Designing a minibinder for an archaeal PadR family regulator

The target is a PadR family transcriptional regulator from Archaea.

Target sequence: MLCVSAICMCGHGHGPCHYPAVGLVQLLILRVLHERPSHGYQIMDELEKMTSMKYIPEAGAVYTILRRMEERGLVTSEWKKKQSGADRRVYTLTEAGVEALKEGLKAVKTRTELMDSLVQFYDAHFAEKEEGGDA

Starting binder, 74 residues: SLQSIFFSYVDQKFKVARSGSSNALKEFRKLRKKFKKVIRKLRKGGVDKDEVDDLEEAMESAFLFFLLFINKNN

Predicted starting complex, target first:
């Protein structure tokens, strides 16, 4: 089982989410907003940077996720005027959003510990076979 | 069904990842565009908004997941 399903943020299910990885992008957005209130482009820039790679988020999907987070009370948003350029909608994490971030991170921590134990099991039972512990 | 659409999406991404293609990023982006059109059609067809939103979120998260997967293996 991939760990991302354990960080499900859907409010519709009564157990594990049906889709693997559903909460991954939401969890990263919660992380970004924990650092500071941000507008959509800032959030997308931060997602790209924190993945250390060429993940350029799909804007429509990110805005769908943000809208649903607001509907669930995890964030609030307001229009902010810019000195130049168009006004931007700025998202701010709520107390419920902070709690959701904490719970998501706890789930990741638990899954990481489980993954580590599986690696140790592999090393104990199969690395001898490969002589691969040194290679 | 929406679940079958998701699993088709994941299956195609898995095939791209297993191929070892140097163009995996490009192929993943093409798949994302293709399924974005599917999302649009589902919304026009009046499929439940929350279910389509769940699918859209899942597809974007799967895209990110597969990017992390290929980066780890490259």
């Amino acid at each position: 089982m991939l760990c991302v399903s354990a960080i499900c943020m859907c409010g519709h299910g009564h157990g594990p989410c049906h889709y693997p990885a559903v909460g991954l992008v939401q969890l990263l957005i919660l992380r970004v907003l924990h650092e500071r209130p941000s507008h959509g482009y800032q959030i997308m820039d931060e997602l790209e940077k924190m993945t250390s790679m060429k993940y350029i988020p799909e804007a429509g999907a990110v805005y769908t996720i943000l809208r649903r987070m607001e509907e669930r009370g995890l964030v609030t948003s307001e229009w902010k005027k810019k000195q130049s350029g168009a006004d931007r909608r700025v998202y701010t994490l709520t107390e419920a959003g902070v709690e959701a971030l904490k719970e998501g991170l706890k789930a990741v921590k638990t899954r990481t510990e489980l993954m580590d134990s599986l690696v140790q099991f592999y090393d104990a039972h199969f690395a001898e076979k490969e002589e691969g512990g040194d290679a | 069904s929406l679940q079958s659409i998701f699993f088709s999406y994941v299956d195609q991404k898995f095939k791209v990842a297993r191929s070892g293609s140097s163009n995996a990023l490009k192929e993943f982006r093409k798949l994302r565009k293709k399924f974005k059109k599917v999302i649009r059609k589902l919304r026009k067809g009046g499929v439940d908004k929350d279910e389509v939103d769940d699918l859209e979120e899942a597809m974007e998260s799967a895209f990110l997941f597969f990017l992390l997967f290929i980066n780890k293996n490259n």

Every structure and binding effect described here is computed, not measured.

1. Is the L67T variant a better binder than the starting design? Result: No, they are predicted to be on par. Leu67, on the binder's third helix, rests against the target's Tyr55. The smaller threonine keeps that contact and adds Lys54. As the binder shifts, its Leu68 reaches the target's Thr51, but its Gln3 and Phe6 leave the target's Tyr19 and Pro20, so gains and losses may cancel. The starting design remains the template, meaning the best design so far.

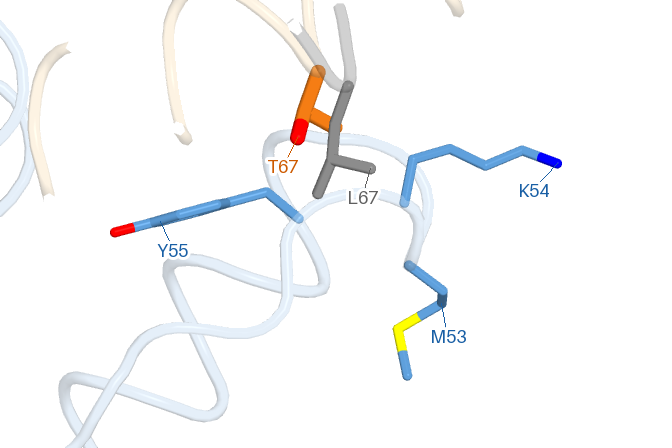
L67T beside Met53, Lys54 and Tyr55, with the old side chain in gray, the new one in orange and target residues in blue. Throughout, dashed lines are the polar contacts of just the one model drawn; a bond that most other predictions lack is treated as absent in the text.

2. If we introduce F6I, should the binder improve? Result: No, expect a decline. Phe6, on the first helix, lies against the target's Tyr19 and Pro20, and with isoleucine the binder cannot be placed reliably. A flat ring may suit those cyclic side chains better, although variant 1 loses the same contacts without harm, so they are unlikely to be the whole explanation.

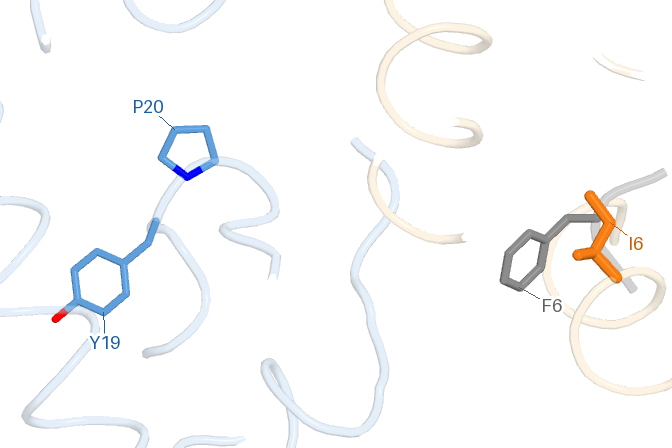
F6I with the target's Tyr19 and Pro20.

3. After E56N+F65K, does the binder attach better? Result: No, it is predicted to attach less well. On the third helix, Glu56 hydrogen-bonds to the target's Thr64 and touches Ala61, despite the like charge of Glu58 nearby. Phe65 contacts the target's Leu2. The variant's binding position is uncertain. Shortening a hydrogen-bonding side chain or putting a charge beside leucine could each be responsible.

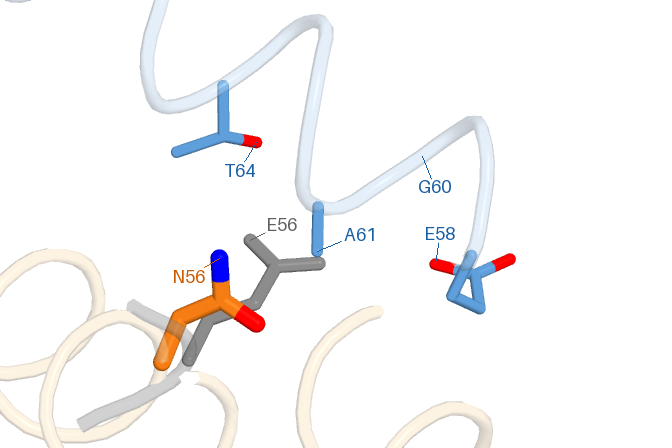
E56N, overlaid on the template's pose, with the target's Glu58, Gly60, Ala61 and Thr64.

4. Does S61R+L64I hurt binding? Result: Yes, it is predicted to hurt. Midway along the third helix, Ser61 hydrogen-bonds to the backbone of the target's Ala21 and Val25, while Leu64 nestles against Leu24, Val25 and Tyr55. No dependable complex emerges for the variant. Arginine may be too long for a spot so near the target's backbone, and isoleucine's different branching may spoil the fit next door.

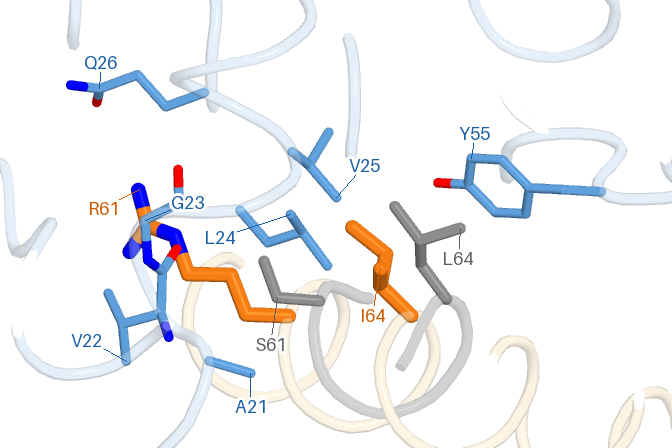
S61R+L64I, overlaid on the template's pose, with the target's Ala21 through Gln26 and Tyr55.

5. Does F7Y+L67I favour binding or disfavour it? Result: The prediction favours it. Phe7, on the first helix, has no lasting target contact, whereas Tyr7 meets the target's Pro20. Ile67 holds the target's Tyr55 and adds Lys54, and the binder's Leu68 gains Thr51. This resembles the extra packing in variant 1 without its first-helix losses, though neither change can claim the credit alone. Both enter the template.

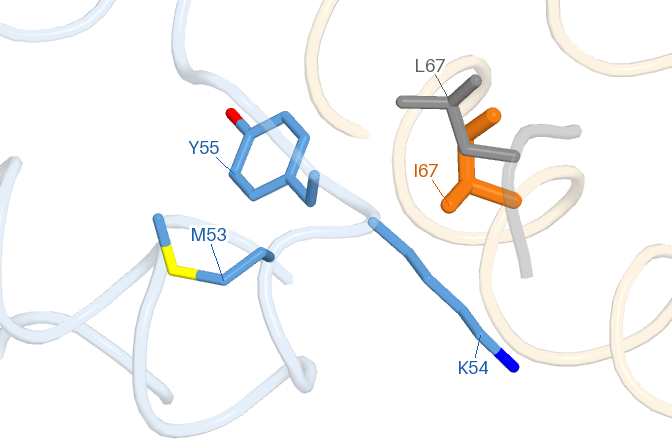
L67I with the target's Met53, Lys54 and Tyr55.

6. Is the S61I+L64F+N71W variant a better binder than the template? Result: No, it is predicted to be much poorer. In the template, Ser61 skims the target's Ala21 and Gly23 through Val25. Leu64 sits against the target's Leu24, Val25, Leu28 and Tyr55, and Asn71, in the binder's tail, grazes Lys54. All three replacements are bulkier, so crowding is plausible, but the modelled placement is too uncertain to show where.

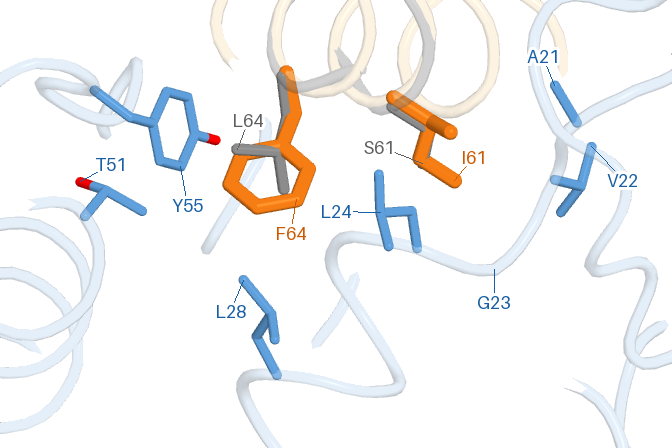
L64F and S61I, overlaid on the template's pose, with target residues including Gly23, Leu24, Leu28 and Tyr55.

7. If we introduce L25I+K36N+S61N, should the binder improve? Result: Yes, improvement is expected. Where serine made only light contact, Asn61 lies against the target's Gly23 and Val25 and hydrogen-bonds to Gln26 and the backbone of Leu24 and Val25. A compact amide seems well suited to exposed backbone, though it is not tested alone. On the second helix, position 25 still just brushes the target's Lys54, and Asn36 stays against Glu58 without lysine's salt bridge. The binder moves, giving up contacts with the target's Tyr19, while its Arg29 bonds to the Lys54 backbone and its Glu57 to Gln26. All three changes carry forward.

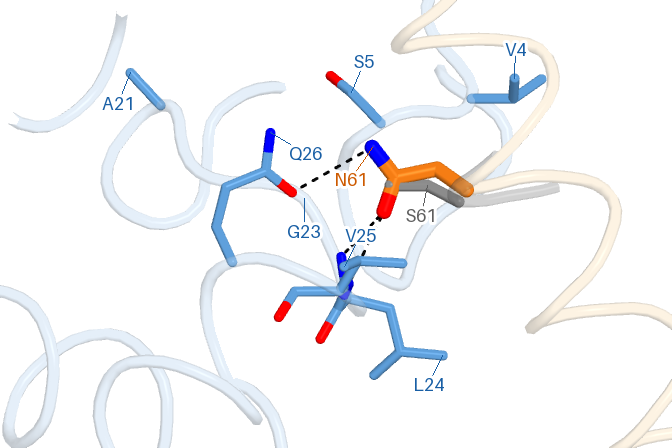
S61N with target residues including Gly23, Leu24, Val25 and Gln26.

8. After S8R+F14Q, does the binder attach better? Result: No, it is predicted to attach far less well. Neither first-helix position holds a target contact before or after. The binder's Arg32 loses its packing against the target's Glu58, which hardly explains so large a drop. Phe14 may help support the binder's own fold.

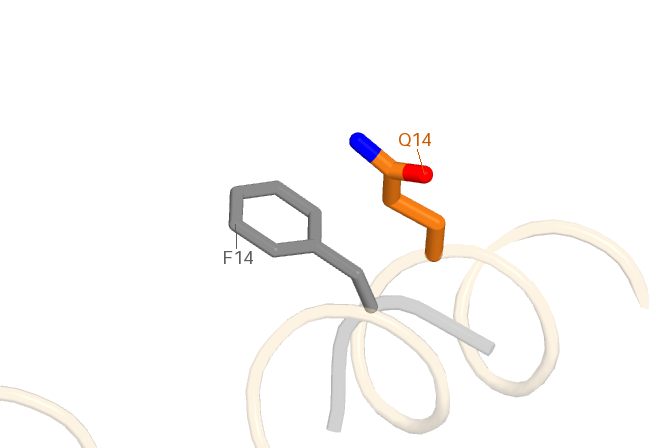
F14Q, with no target residue near enough to be drawn.

9. Does K44R+A58Q hurt binding? Result: Yes, the prediction is that it does. Position 44, on the second helix, stays clear of the target as lysine or arginine. Ala58, on the third, grazes the target's Val4, while Gln58 finds no consistent partner. The binder shifts, but these contacts give no clear reason for the decline.

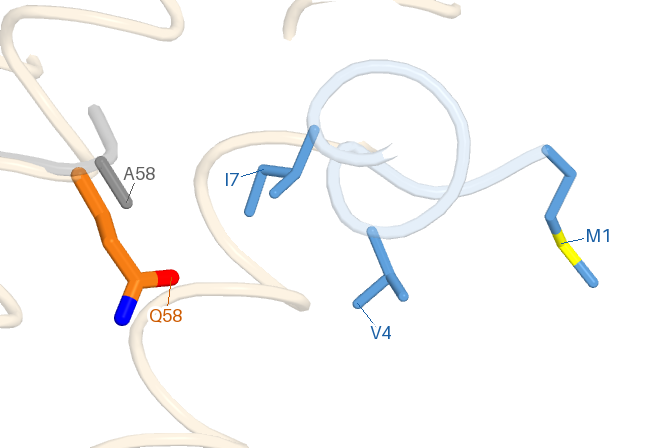
A58Q with the target's Met1, Val4 and Ile7.

10. Does F63H+N71I favour binding or disfavour it? Result: It is predicted to favour it. His63, on the third helix, keeps phenylalanine's contact with the target's Tyr55, and Ile71 lies against Lys54 as asparagine now does. Isoleucine may better match the hydrocarbon stem of that lysine. Still, the contacts do not really explain the gain: the binder shifts, its Glu57 and Asn61 lose their hydrogen bonds to the target's Gln26, and Asn61 packs less against Val25. Both changes join the template.

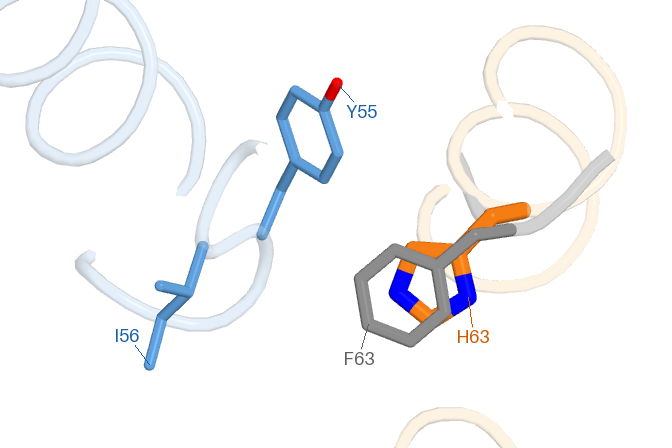
F63H with the target's Tyr55 and Ile56.

11. Is the Y7E+F69E variant a better binder than the template? Result: No, they are predicted to be about level. By now neither Tyr7 nor the third helix's Phe69 keeps a regular target contact. Glu7 only brushes the target's Leu2, and Glu69 has no partner, which may be why two new charges are tolerated. The template stays as it is.

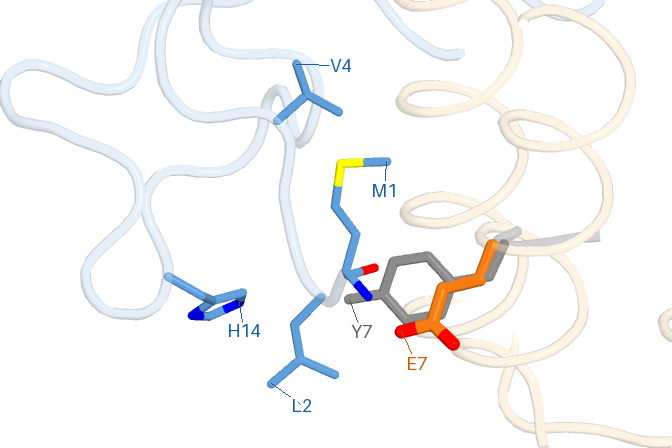
Y7E with the target's Met1, Leu2, Val4 and His14.

12. If we introduce Y7E+E60D, should the binder improve? Result: No, expect a steep decline. Position 7 remains away from the target. Glu60, on the third helix, hydrogen-bonds to the target's Tyr55 and the backbone of Glu58, and presses against both and Ala61. Aspartate is one carbon shorter and makes only glancing contacts. The binder shifts, its Arg32 losing a bond to the target's Ile56 backbone and its Asp53 losing packing against Arg68. Since Y7E is tolerated in variant 11, lost reach at position 60 is the likelier cause.

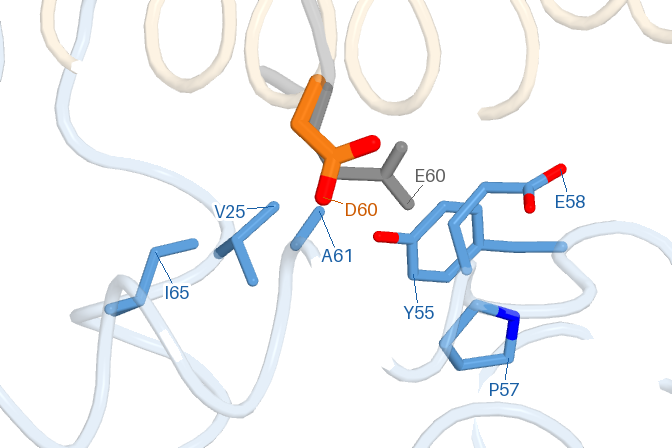
E60D with target residues including Tyr55, Glu58 and Ala61.

13. After Y7P+E56D+I67Y, does the binder attach better? Result: No, predicted attachment is much weaker. The variant yields no trustworthy placement, and each change is a suspect. Proline can disrupt the first helix even where it meets no target residue. Asp56 may fall short of the target's Thr64, and Tyr67 may be too large for isoleucine's place against Lys54 and Tyr55.

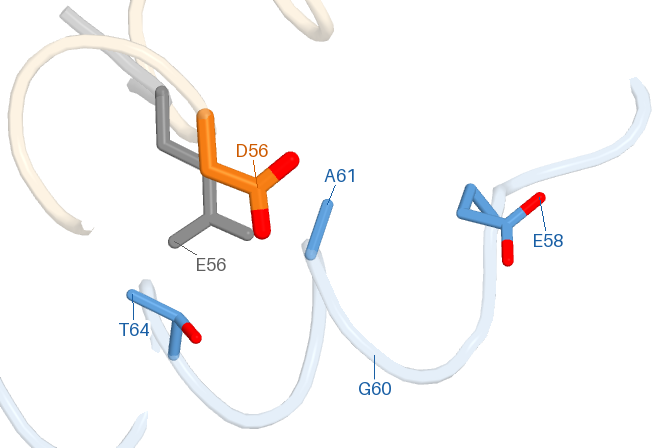
E56D, overlaid on the template's pose, with the target's Glu58, Gly60, Ala61 and Thr64.

14. Does A58G+I71L hurt binding? Result: Yes, it is predicted to hurt badly. Ala58 has no stable target contact in this template, and Gly58 only skims the target's Ala6 and Ile7. Leu71 keeps isoleucine's contact with Lys54. The binder shifts and its Glu60 gains the target's Val25, so the contacts offer little explanation. Glycine may loosen the helix that carries most of the interface.

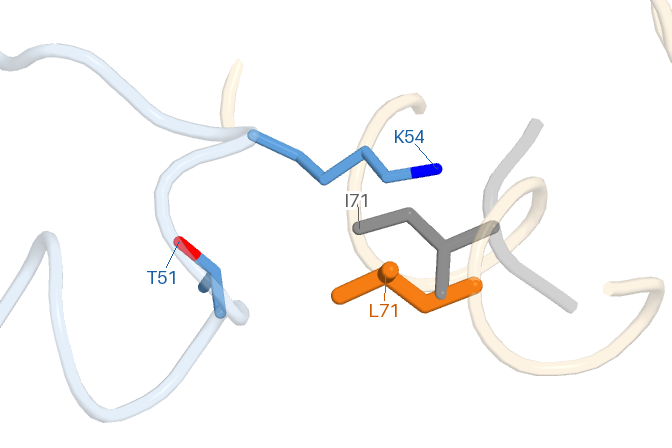
I71L with the target's Thr51 and Lys54.

15. Does F14Y+D54A+F66L favour binding or disfavour it? Result: The prediction strongly disfavours it. Asp54, early in the third helix, touches the target's His12 and forms a salt bridge with Arg68, which uncharged alanine only grazes. In the shifted complex, the binder's Ile25 and Arg29 lose the target's Lys54, and its Arg43 nears the like-charged Arg67. The missing salt bridge is a plausible cause, but positions 14 and 66, both off the interface, could matter through the fold.

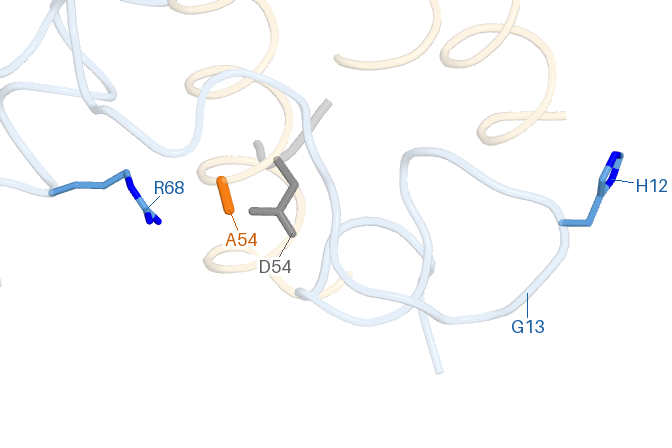
D54A with the target's His12, Gly13 and Arg68.

16. Is the L64Y variant a better binder than the template? Result: No, it is predicted to be far poorer. Tyr64 keeps leucine's contacts with the target's Leu24, Val25, Leu28 and Tyr55, reaches Leu47 and Thr51, and hydrogen-bonds to the Leu47 backbone. The binder moves, its Asn36 and Ile71 gain contacts, and its Phe65 loses the target's Leu24. More contacts need not mean a better fit: the large, polar-tipped ring may unsettle a site shaped for leucine.

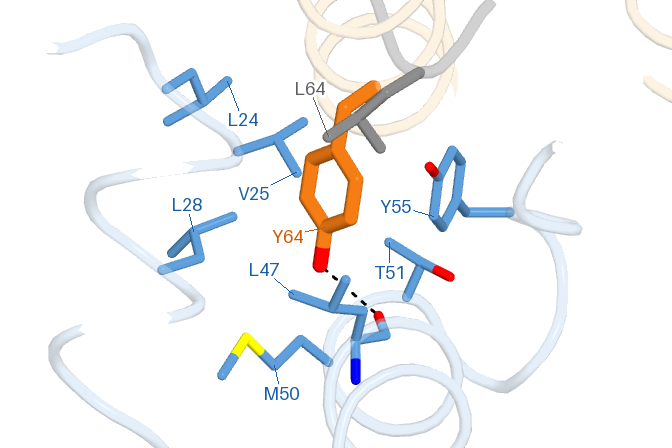
L64Y with target residues including Leu24, Val25, Leu28, Leu47, Thr51 and Tyr55.

17. If we introduce A58Q, should the binder improve? Result: Yes, improvement is expected. Gln58 only brushes the target's His14, where alanine had no partner, but its neighbours gain. The binder's Glu57 recovers its hydrogen bond to the target's Gln26, Glu60 meets Ile65, and Asn61 settles back against Val25. The benefit therefore seems indirect. The decline in variant 9 may reflect the accompanying K44R or the earlier template. A58Q is kept.

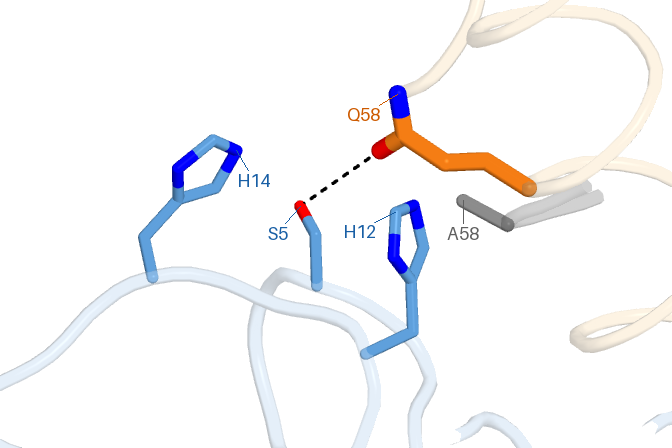
A58Q with the target's Ser5, His12 and His14.

The best design overall is variant 17, carrying F7Y+L25I+K36N+A58Q+S61N+F63H+L67I+N71I. Its interface is modelled with confidence, and it is predicted to bind far better than the starting design.

Final binder: SLQSIFYSYVDQKFKVARSGSSNAIKEFRKLRKKFNKVIRKLRKGGVDKDEVDDLEEQMENAHLFFILFIIKNN

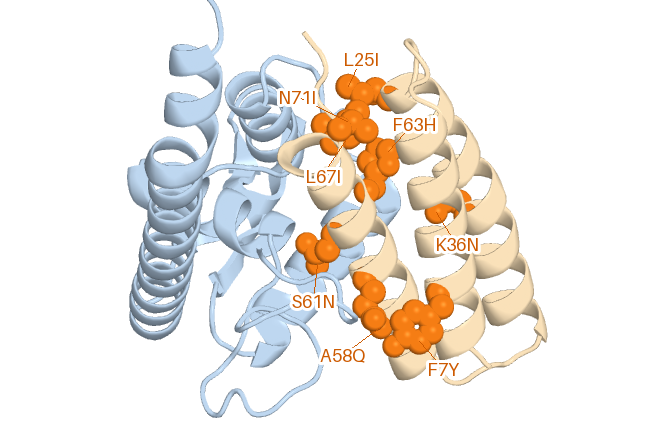
The whole final complex, with the target in pale blue, the binder in pale orange and side chains that differ from the start as orange spheres.

What does this target want? The predictions favour a binder whose third helix carries most of the interface, with acidic residues at its start. Asp53 pairs with the target's Arg67, and Asp54 and Glu57 with Arg68. Glu56 reaches the target's Thr64, and Glu60 bonds to Tyr55 and the Glu58 backbone. Glutamate's length appears to matter at both positions, though the shorter replacements always come with other changes.

Further along, the predictions favour a compact hydrogen-bonding residue, Asn61, against the target's Leu24 and Val25 backbone, and Leu64 against the Leu24, Val25 and Tyr55 side chains. His63 and Ile67 also meet the target's Tyr55, and the best design has glutamine at 58 and isoleucine at 71. From the second helix, Arg29 and Arg32 bond to the backbone of the target's Lys54 and Ile56.

The clearest things to avoid are tyrosine at binder position 64 and isoleucine at 6, each predicted to be harmful on its own. Combined changes also argue against arginine or isoleucine at 61, shortening the glutamates at 56 and 60, removing the charge at 54, and putting glycine or proline in a helix. Even residues away from the target deserve care, since both variants that replace Phe14 are predicted to bind far worse.